Designing an antibody Fv against a bacterial nucleotidyltransferase

The site on this bacterial nucleotidyltransferase mixes aromatic side chains with charged ones, spread over helices and loops. A binder has to cover the greasy parts while offering partners to the polar groups it takes away from water.

The target sequence is: MMDDDLDIRWKQRFQNFEKSLKLLEGALAVRSPDIYQRAGMIQFFETTFELSWKMMKDYFEAEGFSDVKSPRAAIKQGFESGLLQEGHAWMELLKDRNLTAHTYDEETAEKVEKLIEGKYIPIIRDLHETFKKLNDA

The starting Fv is: VH: QVQLVQSGAEVKKPGASVKVSCKAFGYTDTNYAIHWVRQAPGQGLEWVGWIVIGNGFTRYAQKFQGRVTMTRDTSISTAYMELSRLRSDDTAVYYCARSRFVGPQKLASWGQGTMVTVSS VL: DIQMTQSPSSVSASVGDRVTIACQASQYISRRVNWYQQRPGKAPQLLIYKTRNLHSGVPSRFSGSGSGTDFTLTINSLQPEDFATYYCQQYNNEDLTFGGGTKLEIK

The prefixes H: and L: mark the antibody's heavy and light chains, target residues have no prefix, and numbering runs sequentially along each chain. All structures and outcomes here are predictions of a model, untested by experiment. Each mutant is made from the best design so far, called the reference, and compared with it.

The first mutant pairs H:N55H with H:F57P in CDR-H2 and is computed to be strongly unfavorable. In the reference, H:Asn55 hydrogen-bonds to the backbone of Phe79 and Leu84, while H:Phe57 lies against Glu80. The mutant cannot be placed reliably on the target. Histidine changes the hydrogen-bonding geometry and proline constrains the loop, so either could be responsible.

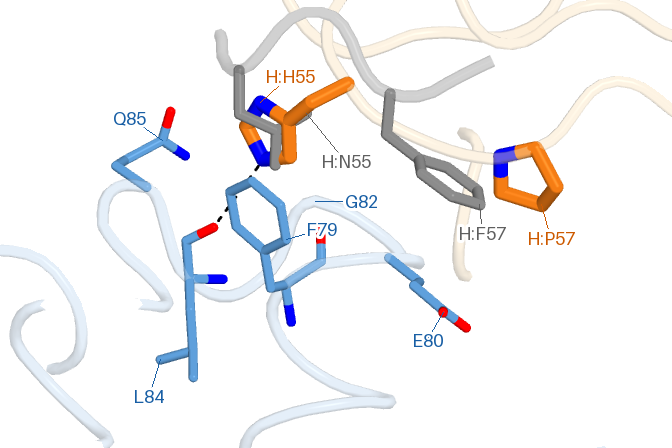
H:N55H and H:F57P near Phe79, Glu80, Leu84 and Gln85, with old side chains gray, new ones orange and target residues blue. In every panel, a dashed line is a polar contact in that particular model; the discussion ignores those that don't recur across predictions.

With L:E94I in CDR-L3, predicted affinity falls sharply. L:Glu94 rests against Phe65, which might seem a natural neighbor for isoleucine, yet the model finds no convincing binding mode. The old contact does not explain so large a loss.

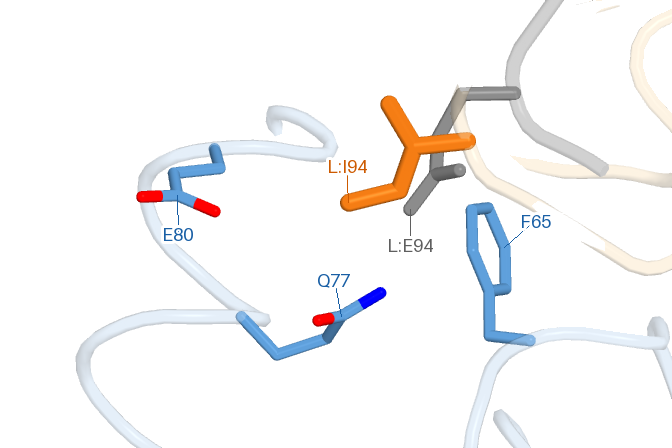
L:E94I beside Phe65, Gln77 and Glu80.

L:N92S, in the same loop, is predicted to improve binding and becomes the reference. The asparagine only grazes Gly64, and the serine only grazes Phe65, but neighboring L:Asn93 now packs against Phe65. The benefit may be indirect, with a smaller side chain letting the loop settle against the ring.

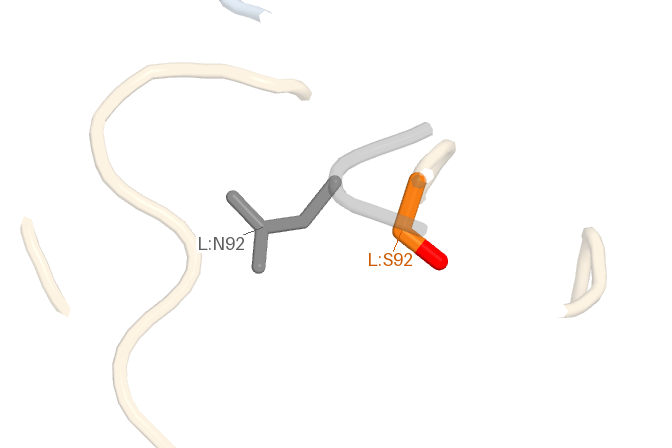
L:N92S, with the old binder superimposed on the new pose.

H:F57M makes the Fv much less likely to bind, by the model. In this reference H:Phe57 lies against both Phe79 and Glu80, whereas methionine leaves the Fv without a dependable placement. Hydrophobicity alone seems insufficient: a flat, rigid ring probably offers a surface that a flexible chain cannot.

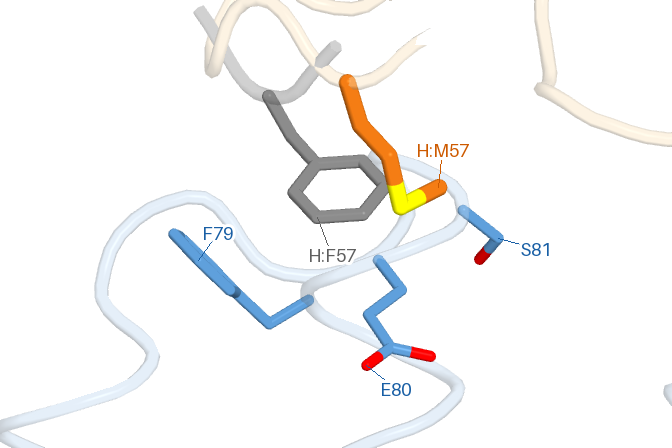
H:F57M beside Phe79, Glu80 and Ser81.

With L:N93P, predicted affinity rises, and the edit is carried forward. L:Asn93 packs against Phe65 and hydrogen-bonds to Gln77. Proline keeps the packing and gives up the hydrogen bond, while L:Arg32 loses its packing against Gly64. Since the contacts show no obvious gain, a plausible reading is that proline stiffens CDR-L3 in a shape suited to Phe65.

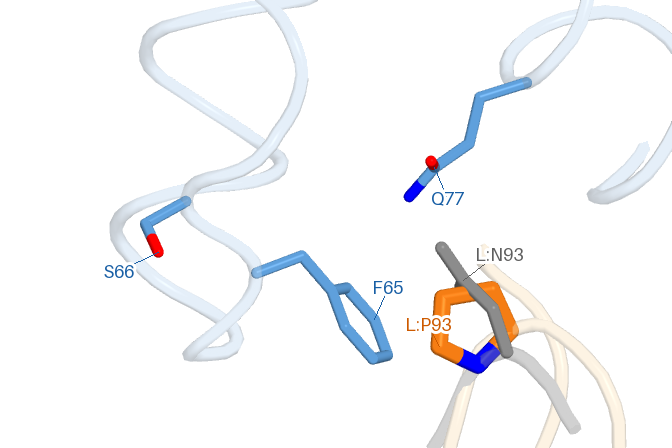
L:N93P beside Phe65, Ser66 and Gln77.

Combining H:G103L and H:A108D in CDR-H3 is computed to be favorable, and both edits enter the reference. H:Gly103 only brushes Phe65. Leucine reaches Tyr59, Phe60, Phe65 and Ser81, and its backbone hydrogen-bonds to Tyr59. Neither H:Ala108 nor H:Asp108 makes a lasting target contact. Covering the aromatic cluster with an aliphatic side chain is the likelier explanation, although the two edits are not tested separately.

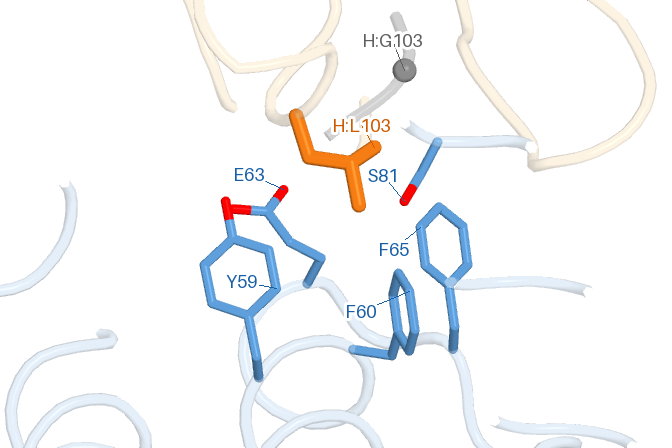
H:G103L among Tyr59, Phe60, Phe65 and Ser81, with the old binder superimposed on the new pose.

L:R52M in CDR-L2 leaves predicted affinity about the same, so the reference stands. The arginine has only a glancing contact with Met1, and the replacement has no persistent partner. There appears to be little at stake at this edge of the site.

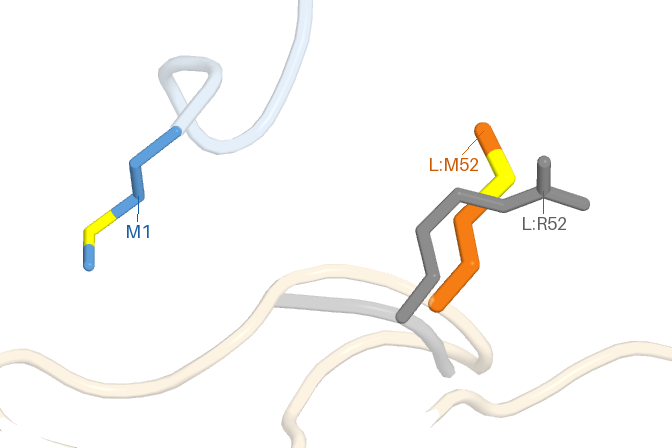
L:R52M near the target's Met1.

H:V102S in CDR-H3 is computed to be roughly neutral and is not kept. Valine sits against Ser81, while serine holds no steady contact, suggesting that this small patch of packing is dispensable.

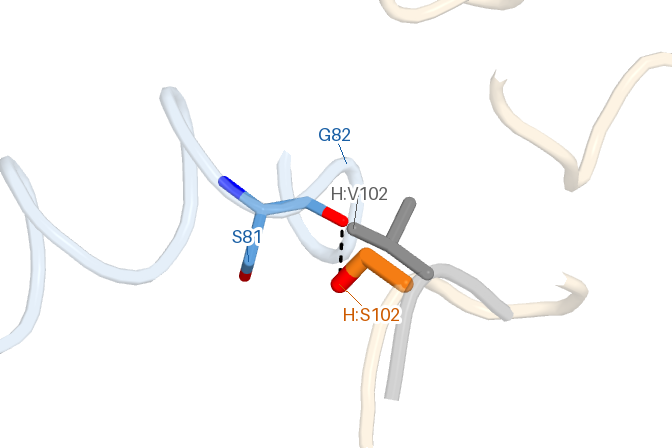
H:V102S beside Ser81 and Gly82.

Next door, H:F101T is predicted to impair binding. H:Phe101 leans on Lys133 and Leu134, while threonine contacts Gly82 instead. The short side chain presumably cannot reach the nonpolar surface offered by the leucine and the lysine's methylenes.

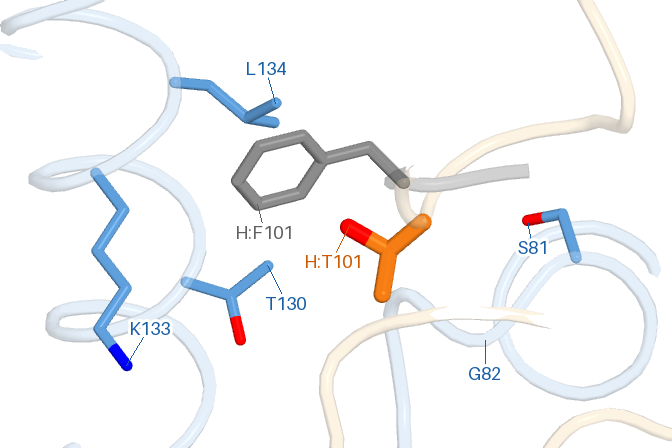
H:F101T with Gly82, Thr130, Lys133 and Leu134.

H:N31D in CDR-H1 makes little difference to predicted binding and is left behind. The asparagine skims Thr130 and Lys133, and aspartate forms a salt bridge with Lys133. Elsewhere, L:Lys50 loses its hydrogen bond to the Ala62 backbone. These changes may cancel, or the bridge may add little because Lys133 already pairs with H:Asp29.

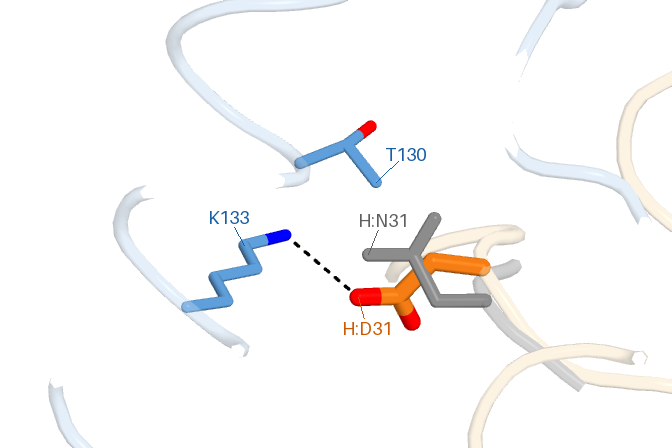
H:N31D beside Thr130 and Lys133.

With H:P104G in CDR-H3, the Fv is about as likely to bind, by the model, and the reference is unchanged. Proline packs against Glu63, which glycine hardly reaches. Neither that contact nor the ring's rigidity seems essential here.

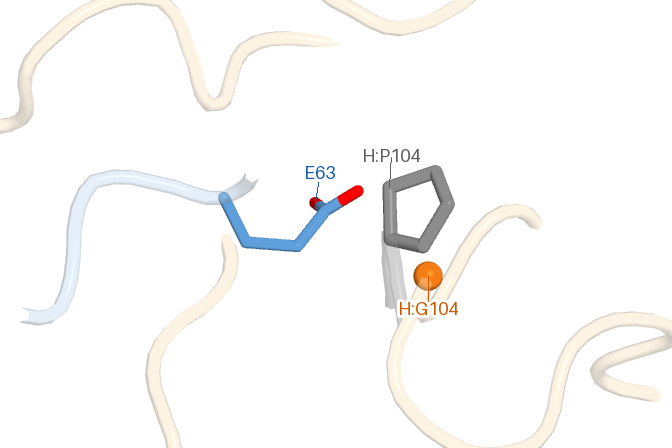
H:P104G beside Glu63.

The double mutant H:N55D with H:L103F is predicted to impair binding severely. H:Asp55 loses the hydrogen bonds to the Phe79 and Leu84 backbone and retains only a faint contact with Gln85. This fits the chemistry, since a carboxylate cannot donate hydrogen bonds as an amide does. H:Phe103 still meets Tyr59, Phe65 and Ser81 and adds Glu63, but loses Phe60 and the backbone hydrogen bond to Tyr59. Both positions give up contacts, so the damage cannot be assigned to one.

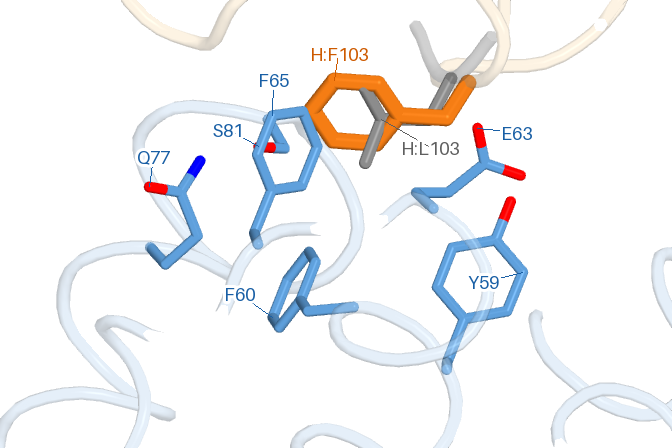
H:L103F among Tyr59, Phe60, Glu63, Phe65 and Ser81.

When H:F57H is combined with L:R32G in CDR-L1, predicted affinity falls. Histidine preserves the packing against Phe79 and Glu80, consistent with a flat ring suiting that spot. Glycine loses both L:Arg32's hydrogen bond to the Gly64 backbone and its packing against Phe65, although L:Arg31 now contacts those two residues. Removing the arginine is the more visible cost, but the histidine may contribute.

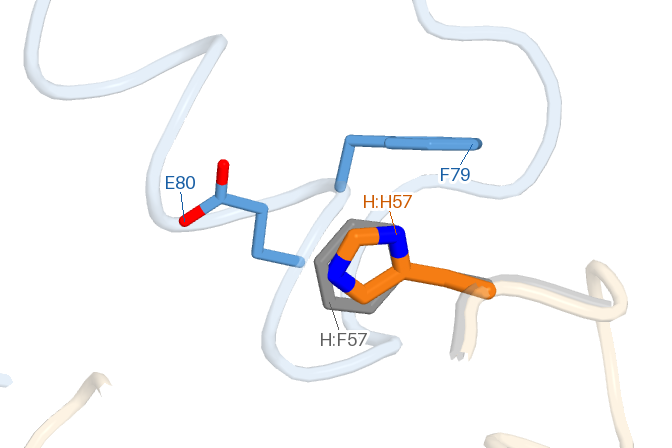
H:F57H beside Phe79 and Glu80.

H:R59Y in CDR-H2 is computed to be unfavorable. H:Arg59 forms a salt bridge with Glu80 while sitting close to the like charge of Lys76, and tyrosine engages neither consistently. The bridge is apparently worth more than relief from the repulsion.

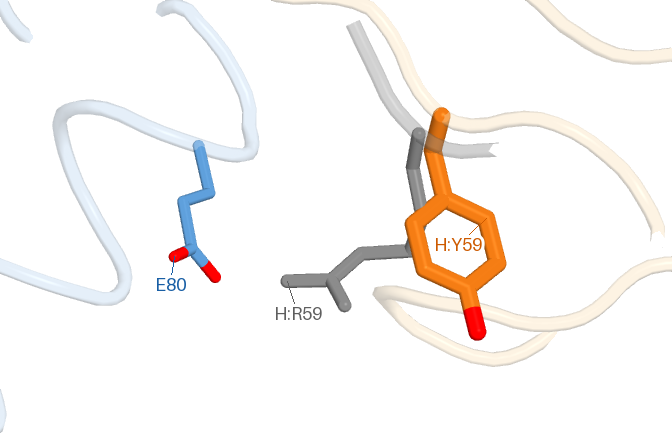
H:R59Y beside Glu80.

With H:N55R, predicted affinity falls steeply. Arginine still packs against Phe79 and Gln85 and hydrogen-bonds to Leu84 and Gln85, but the bond to the Phe79 backbone is gone and the pose shifts. The light chain gains salt bridges to Asp4 and Asp7, while H:Arg59 loses Glu80 and L:Tyr91 loses Phe65. The longer side chain probably finds its partners only by displacing the Fv.

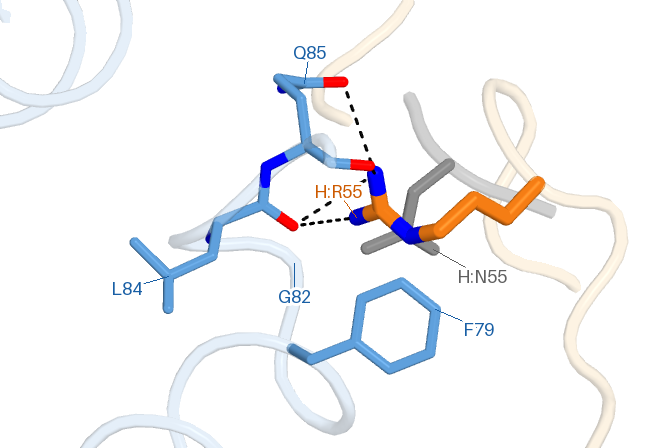
H:N55R with Phe79, Gly82, Leu84 and Gln85.

The best design carries L:N92S, L:N93P, H:G103L and H:A108D. By the model it is far more likely to bind than the starting Fv, and its interface is predicted with confidence.

Its sequence is: VH: QVQLVQSGAEVKKPGASVKVSCKAFGYTDTNYAIHWVRQAPGQGLEWVGWIVIGNGFTRYAQKFQGRVTMTRDTSISTAYMELSRLRSDDTAVYYCARSRFVLPQKLDSWGQGTMVTVSS VL: DIQMTQSPSSVSASVGDRVTIACQASQYISRRVNWYQQRPGKAPQLLIYKTRNLHSGVPSRFSGSGSGTDFTLTINSLQPEDFATYYCQQYSPEDLTFGGGTKLEIK

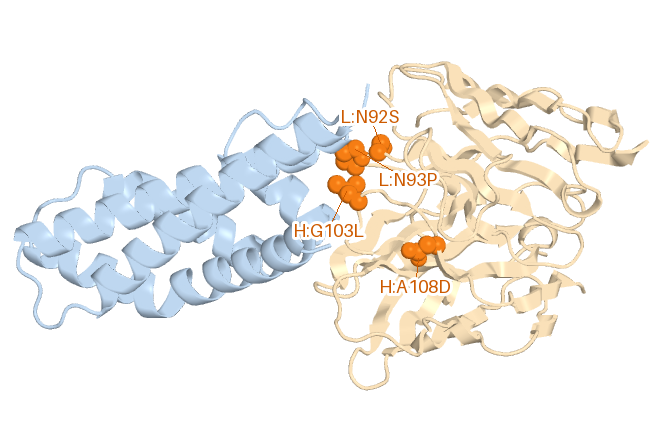
The final complex, with the target pale blue, the binder pale orange and side chains that differ from the start as orange spheres.

The predictions favor a binder that surrounds Phe65 and covers its aromatic neighbors. H:Leu103 supplies an aliphatic side chain for that cluster, while L:Arg32, L:Tyr91 and L:Pro93 also meet Phe65, with a small L:Ser92 in the loop. Along the stretch from Phe79 to Gln85, they favor the short amide of H:Asn55 for backbone hydrogen bonds, the flat ring of H:Phe57, and the positive charge of H:Arg59 opposite Glu80. At Lys133 and Leu134, they prefer the large ring of H:Phe101 to a short polar residue.

They argue against a long or charged replacement for H:Asn55, a flexible chain in place of H:Phe57, isoleucine in place of L:Glu94 and, less certainly, stripping away L:Arg32. H:Asn31, H:Val102, H:Pro104 and L:Arg52 each tolerate the one substitution tried. Extra salt bridges at the rim bring no net predicted gain in these mutants, so the central packing and backbone hydrogen bonds come first.